# Mutating a minibinder against a CdiA tRNA nuclease domain protein

The starting design is a 91-residue minibinder that sits with its first strand paired against a strand of the target, its third helix on one side of that pairing and its remaining sheet against a target helix. The target is a tRNA nuclease CdiA C-terminal domain-containing protein from the Terrabacteria group. All structures here are computed, so every effect on binding is a prediction, not a measurement.

Target: MKSKGVIIIEPGVDVWPHEERTAEALAASGMTVRFLRRQEGDHIRTPDVVVDGERWEMKSPQSPDMDKVRKTLRSALGQSRNIIFDSRRIKGVPDFKIERELRKQAEAIRQIRRLVFVNKKREVVDIK

Starting binder: MELEDLKSEEFKKKLADELRENGETDPEEVEKEVKQVVKELVDIYRNAKEGISIKLIYILNEDEKGNLLIKEFRVNEDGTIIEKKPYLVKR

Modelled complex:
Amino acid sequence: MKSKGVIIIEPGVDVWPHEERTAEALAASGMTVRFLRRQEGDHIRTPDVVVDGERWEMKSPQSPDMDKVRKTLRSALGQSRNIIFDSRRIKGVPDFKIERELRKQAEAIRQIRRLVFVNKKREVVDIK
Amino acid sequence: MELEDLKSEEFKKKLADELRENGETDPEEVEKEVKQVVKELVDIYRNAKEGISIKLIYILNEDEKGNLLIKEFRVNEDGTIIEKKPYLVKR
Repeated sequence: MKSKGVIIIEPGVDVWPHEERTAEALAASGMTVRFLRRQEGDHIRTPDVVVDGERWEMKSPQSPDMDKVRKTLRSALGQSRNIIFDSRRIKGVPDFKIERELRKQAEAIRQIRRLVFVNKKREVVDIK
Repeated sequence: MELEDLKSEEFKKKLADELRENGETDPEEVEKEVKQVVKELVDIYRNAKEGISIKLIYILNEDEKGNLLIKEFRVNEDGTIIEKKPYLVKR
């Protein structure tokens, strides 16, 4: 029995449909997801994502190339050590291959504190 | 709806009834989820920013095909709360 979380979207935040789908998976698994407006001192106006009180970076790449997984994770590290990786826009690659690559990279990249994988079945898998 | 209404037993019963009607039968889960939704709505109400509404999205249930039944609240800056009809999001 798991309590479901909620999704909160603060004013002035543009949330893409795929980001909303990721948040729905997280909330269904019991996490509370907030999309916050980034502070003015940041010249990029992407929303901050806060999950259960901590900052996270959501990534939902489309490339089927597993060599791009490391690049995606390193890019996410520029924003947070807590990373959500959603595979549902990656066509032609089964989740088991994506999960295997994520576990490999999570071990290789020590800077990653948390890595959560949202797969094509909308399951939430804790990688790190 | 105003802050005092959000804390009322009437509102809590309304949320609990909606959860039960949509398949949540565990009384402990209903109580936890109602408490969480009320807490978040109160927090939103107290921190509302001028000129823009805040959305709270809440999952009422998951059906047997894995589709999510979703409920949306919008809290306007004046404290008015708007409830939308639940909708399904495909798995």

Binder Lys55 and Ile57 make backbone hydrogen bonds to target Ile9 and Ile7, while binder Ile59 and Leu68 lie against the target helix around Glu24 to Ala28. Each mutant is made from, and compared with, the best design so far, called the template. Residues belong to the binder unless marked as the target's.

## Val37 to Ala, Glu62 to Ala

Val37, in helix 3, has no steady target contact, while Glu62, in strand 1, forms a salt bridge with target Arg122. The mutant is predicted to bind more weakly, and it has no reliable pose. Alanine cannot make that bridge, but shortening Val37 could also loosen the binder's own packing.

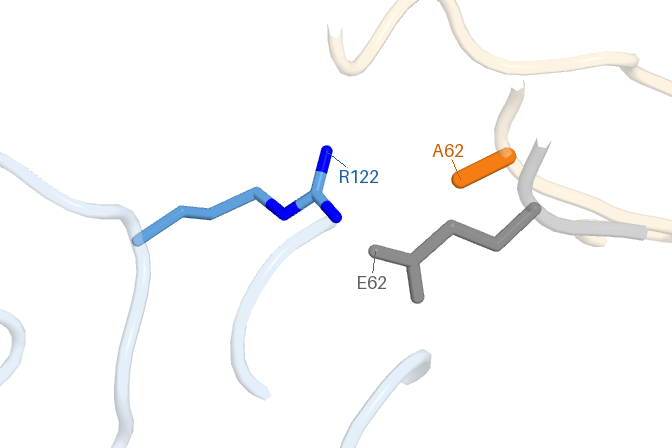
Glu62 to Ala near target Arg122, overlaid on the template's pose, with the old side chain gray, the new one orange and target residues blue. Dashes in these pictures mark polar contacts in a single prediction; only those that persist from model to model count as bonds in the text.

## Glu29 to Asp, Glu33 to Lys, Ile57 to Pro, Tyr58 to Gln

In helix 3, Glu29 touches target Met1 and hydrogen-bonds to target Ser3, and Glu33 bridges to target Lys4. Ile57 pairs with target Ile7, and Tyr58 rests on target Val6. The predicted effect is strongly negative, and the placement becomes uncertain. Proline lacks the amide hydrogen used in strand pairing, making it a suspect, although the charge reversal beside target Lys4 could also hurt.

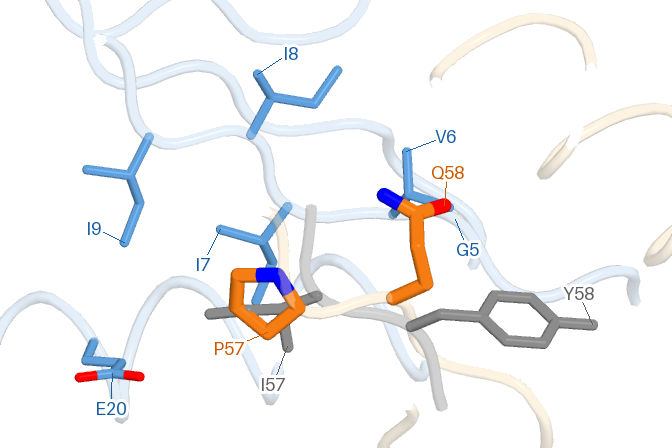
Ile57 to Pro and Tyr58 to Gln overlaid on the template's pose, beside target Gly5 through Ile9 and Glu20.

## Ser53 to Asn, Ile57 to Gly

Ser53, in a loop, grazes target Pro11, and Ile57 both packs against and hydrogen-bonds to target Ile7. This pair is predicted to bind far more weakly, with no dependable pose. Glycine removes the hydrophobic side chain and favors strands poorly, a likely cause, though Asn53 is not tested alone.

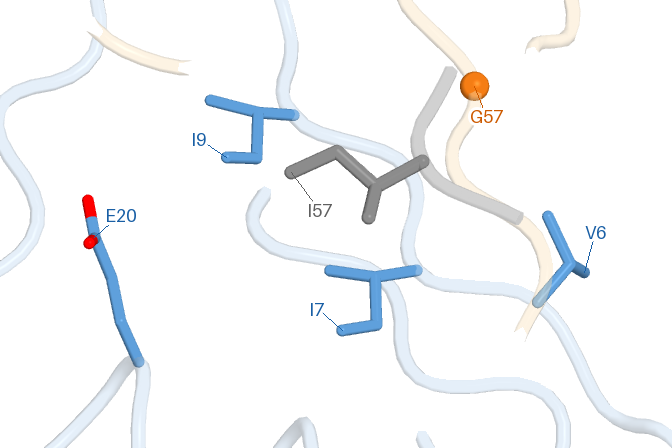
Ile57 to Gly with target Val6, Ile7, Ile9 and Glu20.

## Ile57 to Trp

Here the isoleucine lying on target Ile7 is the only residue changed. Predicted binding is weaker, and the model settles on no clear arrangement. The indole is probably too bulky for a site that seems to suit a compact, β-branched side chain.

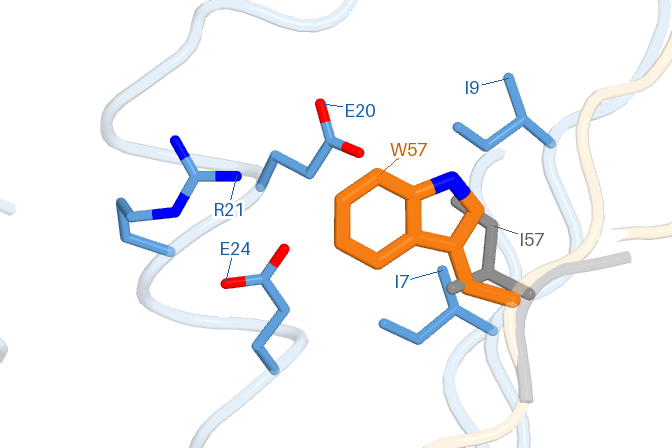
Ile57 to Trp overlaid on the template's pose, with target Ile7, Ile9, Glu20, Arg21 and Glu24.

## Glu40 to Asn, Glu72 to Lys

Glu40, in helix 3, lies on target Val6 and Ile8 and bridges to target Arg34. Glu72, in strand 2, has no stable partner on the target. The mutant is predicted to bind more tightly and becomes the template.

Lys72 forms a salt bridge with target Glu20, while Asn40 only brushes target Val6. Elsewhere, Arg91 gains contact with target Lys121, and the polar links from Glu29 and Glu33 to target Ser3 and Lys4 disappear. Replacing an acid with a base near target Glu20 plausibly helps, but neither mutation is isolated.

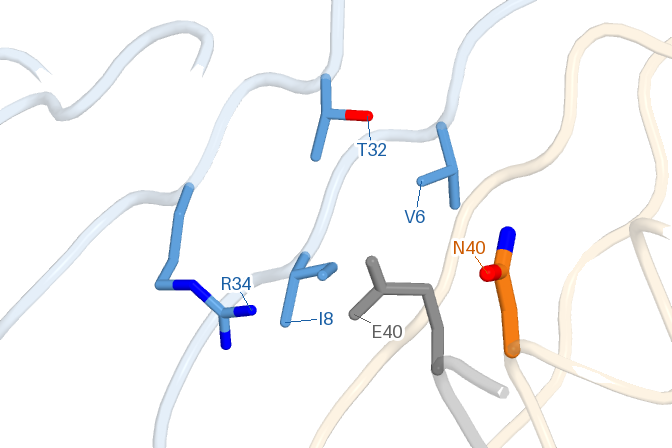
Glu40 to Asn with target Val6, Ile8, Thr32 and Arg34.

## Glu29 to Met

Glu29 now only leans on target Met1. The predicted effect is neutral, so the template stays. Methionine makes the same contact, suggesting that the charge matters little here.

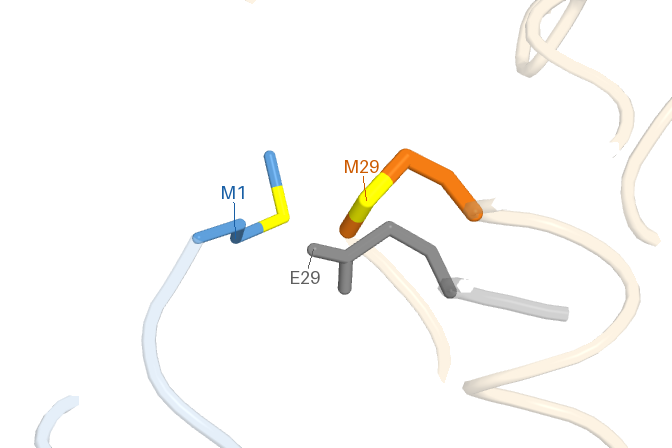
Glu29 to Met beside target Met1.

## Leu68 to Val

In this template Leu68, in strand 2, packs against target Ala28 and Arg122. With valine, the binder is predicted to bind more weakly. Val68 touches only target Arg122, apparently too short to reach the alanine, and Arg91 ends up near that same arginine, which may add repulsion.

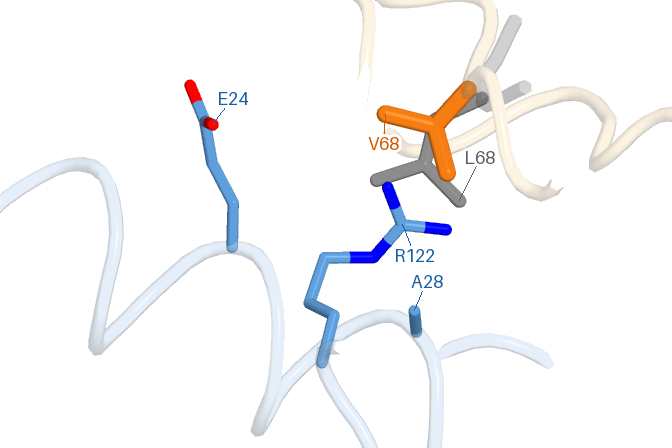
Leu68 to Val with target Glu24, Ala28 and Arg122.

## Gln36 to Asn, Lys55 to Arg, Leu56 to Ile, Ile59 to Pro

Gln36, in helix 3, currently makes no steady target contact. Along strand 1, Lys55 pairs with target Ile9, Leu56 touches target Ile8, and Ile59 meets target Lys4, Ala27 and Ala28. The predicted effect is strongly positive, and all four mutations pass into the template.

Asn36 hydrogen-bonds to the backbone of target Lys4. Arg55 keeps the strand pairing, packs on target Ile9 and reaches the backbone of target Val13. Ile56 only skims target Val6 and Ile7, while Pro59 sits on the two target alanines. The added hydrogen bonds and a stiffer backbone may all contribute. Position 59 lies beyond the paired stretch, which probably explains why proline is accommodated.

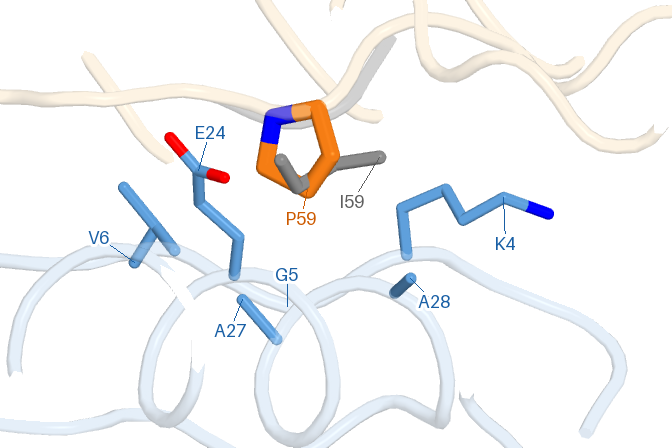
Ile59 to Pro with target Lys4, Gly5, Val6, Glu24, Ala27 and Ala28.

## Lys32 to Val, Val89 to Trp

Lys32, in helix 3, lightly touches target Ser3, and Val89, in strand 4, grazes target Glu24 and Arg122. This mutant is predicted to bind much more weakly.

Val32 meets target Met1, and Trp89 spreads over target Arg21, Glu24, Arg88 and Arg122, with a backbone hydrogen bond to the last. Yet Arg55 loses target Val13, Leu68 loses target Glu24, and Arg91 loses target Lys121. The large ring may win its contacts by displacing better ones, though Val32 could share the blame.

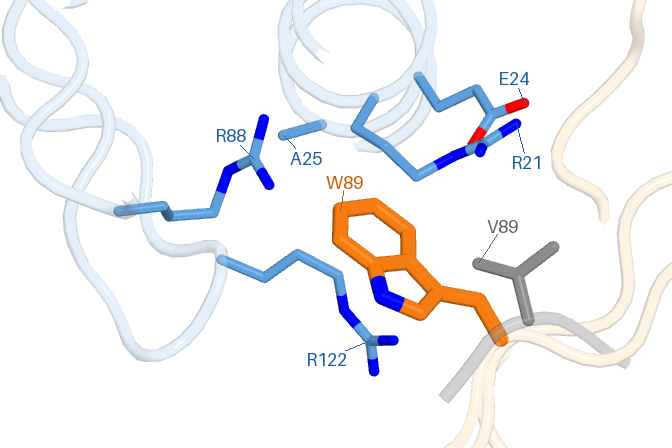
Val89 to Trp with target Arg21, Glu24, Ala25, Arg88 and Arg122.

## Pro59 to Leu

Pro59 rests on target Ala27 and Ala28. Leucine has a large negative predicted effect. It keeps both contacts and adds target Glu24, but Leu68 loses its hold on target Glu24 and Ala28, and a new bridge from Glu62 to target Lys4 does not compensate. The two leucines seem to compete for one patch, and proline's rigidity may also be missed.

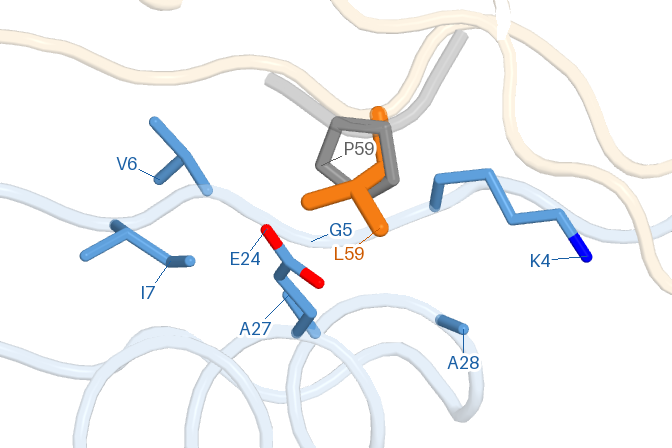
Pro59 to Leu with target Lys4 through Ile7, Glu24, Ala27 and Ala28.

## Asn61 to Phe

Asn61, in strand 1, has no lasting contact with the target. The mutant is predicted to bind more tightly, so Phe61 is carried forward. It barely reaches target Lys4, too little contact to explain the gain.

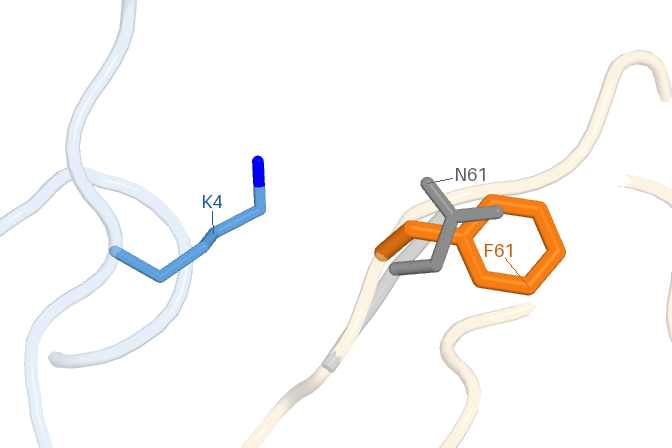
Asn61 to Phe near target Lys4.

## Ile54 to Leu

Ile54, in strand 1, brushes target Ile8 and Ile9. Predicted binding is essentially unchanged, and isoleucine stays. Leu54 packs on target Ile8 and Glu10, so either aliphatic shape seems acceptable.

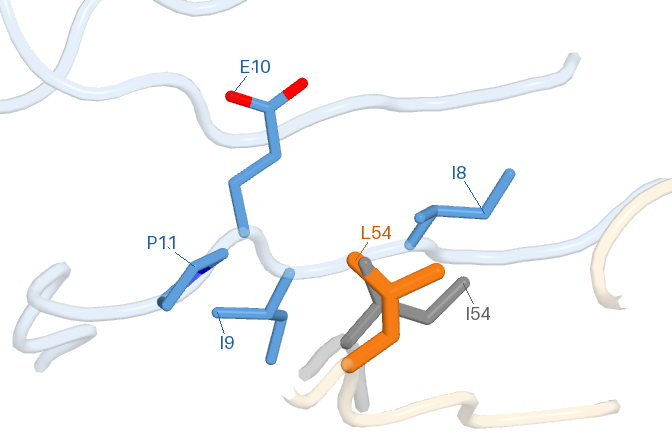
Ile54 to Leu with target Ile8, Ile9, Glu10 and Pro11.

## Gly66 to Asp, Leu68 to Glu

In strand 2, the backbone of Gly66 hydrogen-bonds to target Arg122, and Leu68 covers target Glu24, Ala28 and Arg122. The predicted effect is severely negative, leaving no trustworthy pose. Although acids might seem to suit the arginine, Glu68 would put charge on a packing surface beside target Glu24, and Asp66 may disfavor the backbone shape that glycine allows.

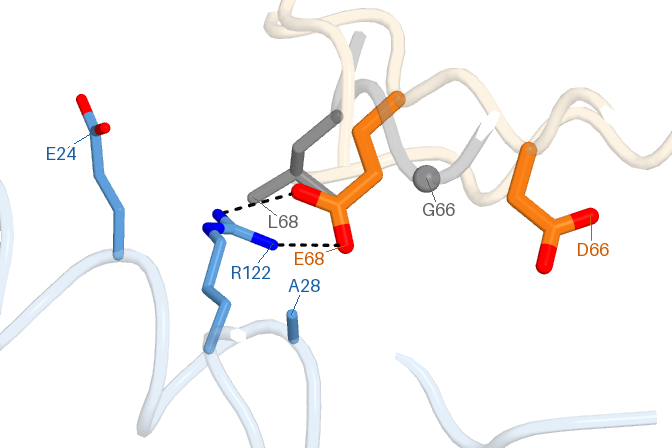
Leu68 to Glu and Gly66 to Asp with target Glu24, Ala28 and Arg122.

## Ser53 to Asp, Ile56 to Tyr, Pro59 to Leu, Tyr87 to Arg

Three of these residues touch the target only lightly: Ser53 at its Glu10 and Pro11, Ile56 at its Val6 and Ile7, and Tyr87 at its Glu20 and Glu24. Pro59 sits on target Ala27 and Ala28. Together the mutations are predicted to weaken binding.

The pose shifts, with Tyr56 pairing with target Ile9 and Leu59 moving to target Val6. Asp53 and Arg87 bridge to target Arg37 and Glu24, but Ile52 loses target Pro11, and Arg55 loses its packing on target Ile9 and its bond to target Val13. The new salt bridges apparently cannot pay for the altered strand pairing.

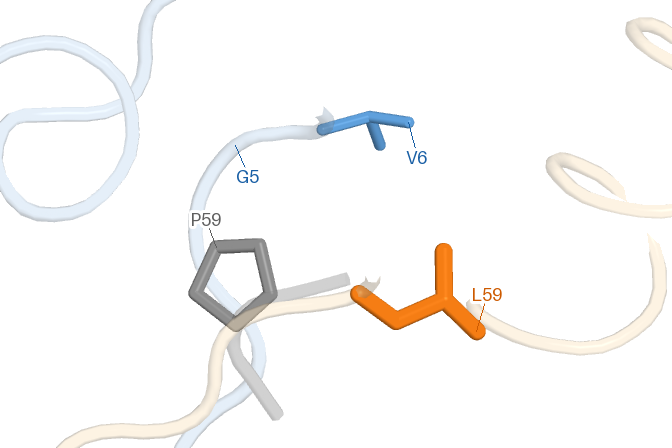
Pro59 to Leu near target Gly5 and Val6, with the template laid onto the mutant's pose.

## Ala48 to Lys

Ala48 lies in the loop after helix 3, without steady target contact. The predicted effect is positive, and Lys48 joins the template. It makes no steady contact either, so the interface offers no direct explanation.

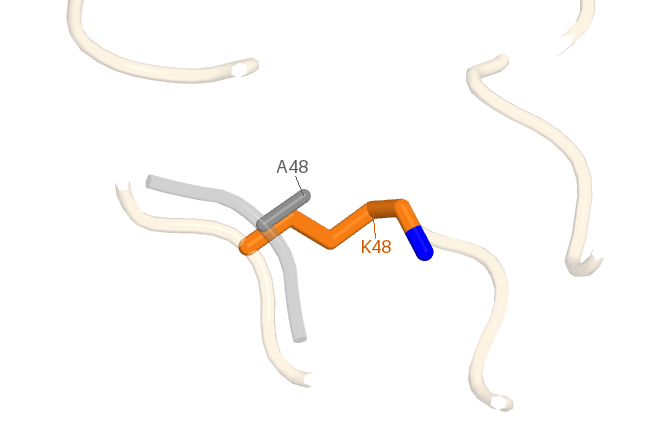
Ala48 to Lys, with no target residue close enough to draw.

## Ile44 to Met, Arg91 to Gln

Ile44, in helix 3, covers target Val6 and Ile8, and the terminal Arg91 lies against target Lys121. The pair is predicted to bind far more weakly. Met44 keeps both partners, Gln91 only grazes target Lys121 and Arg122, and Asn36 gains a hydrogen bond to the backbone of target Lys4. Methionine's flexibility or the looser terminal packing could be responsible, but these modest changes do not readily explain so large a loss.

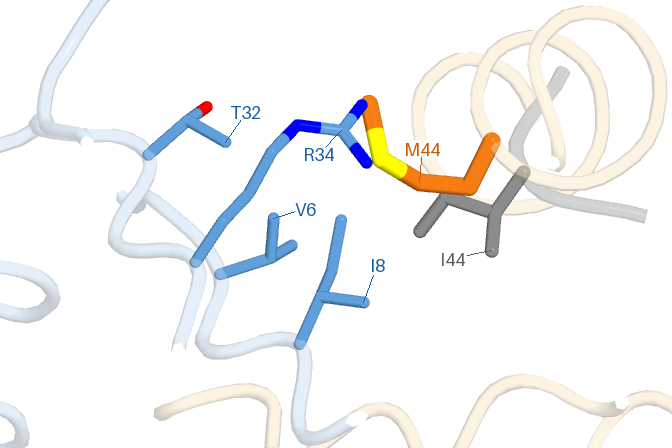
Ile44 to Met with target Val6, Ile8, Thr32 and Arg34.

## Glu33 to Ile, Ile52 to Glu, Ile54 to Val, Leu68 to Ile

Glu33 grazes target Lys4, Ile52 rests on target Pro11, Ile54 on target Ile8, and Leu68 on target Glu24, Ala28 and Arg122. The mutant is predicted to bind about as tightly as the template, which is retained.

Glu52 keeps target Pro11 and bridges to target Arg37, although Lys49 also approaches that arginine. Ile33 loses contact and Val54 barely makes any, so gains and losses may cancel. Ile68 gives up target Glu24 but, unlike valine, still reaches target Ala28.

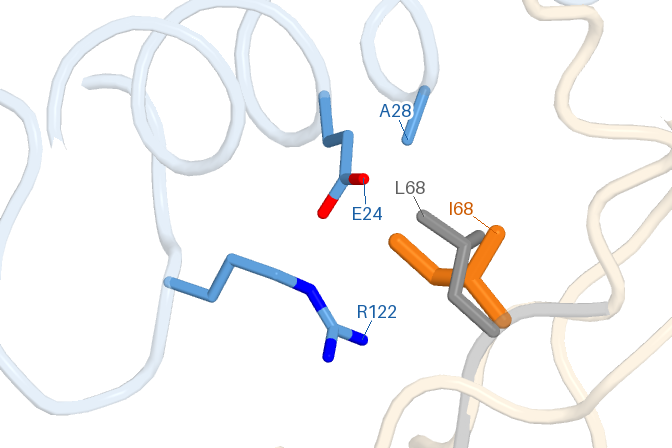
Leu68 to Ile with target Glu24, Ala28 and Arg122.

## The final design and what the target favors

The best design is the template carrying Asn36, Asn40, Lys48, Arg55, Ile56, Pro59, Phe61 and Lys72. It is predicted to bind far more tightly than the start, with a confidently modeled interface.

Final binder: MELEDLKSEEFKKKLADELRENGETDPEEVEKEVKNVVKNLVDIYRNKKEGISIRIIYPLFEDEKGNLLIKKFRVNEDGTIIEKKPYLVKR

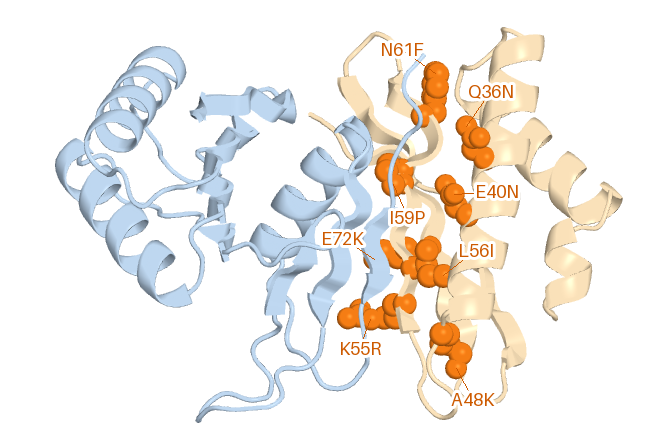
The final complex, with the target pale blue, the binder pale orange and side chains that differ from the start as orange spheres.

The predictions favor a binder that pairs with target Ile7 and Ile9 through the backbones of positions 57 and 55, with isoleucine at 57 and arginine at 55. Aliphatic side chains at 44, 52 and 54 cover target Val6, Ile8 and Pro11. Against the target helix, the preference is for compact proline at 59 beside leucine, or perhaps isoleucine, at 68, both reaching target Ala28. Around this core, the favored design has Lys72 facing target Glu20, and Glu62 and the Gly66 backbone holding target Arg122.

The models argue against tryptophan at 57, leucine at 59 and valine at 68. Combined mutants also cast doubt on glycine or proline at 57, acids at 66 and 68, tryptophan at 89, and replacing Ile44 and Arg91 together. Extra contacts appear to be a poor trade when they disturb the strand pairing or crowd the packing on the target helix.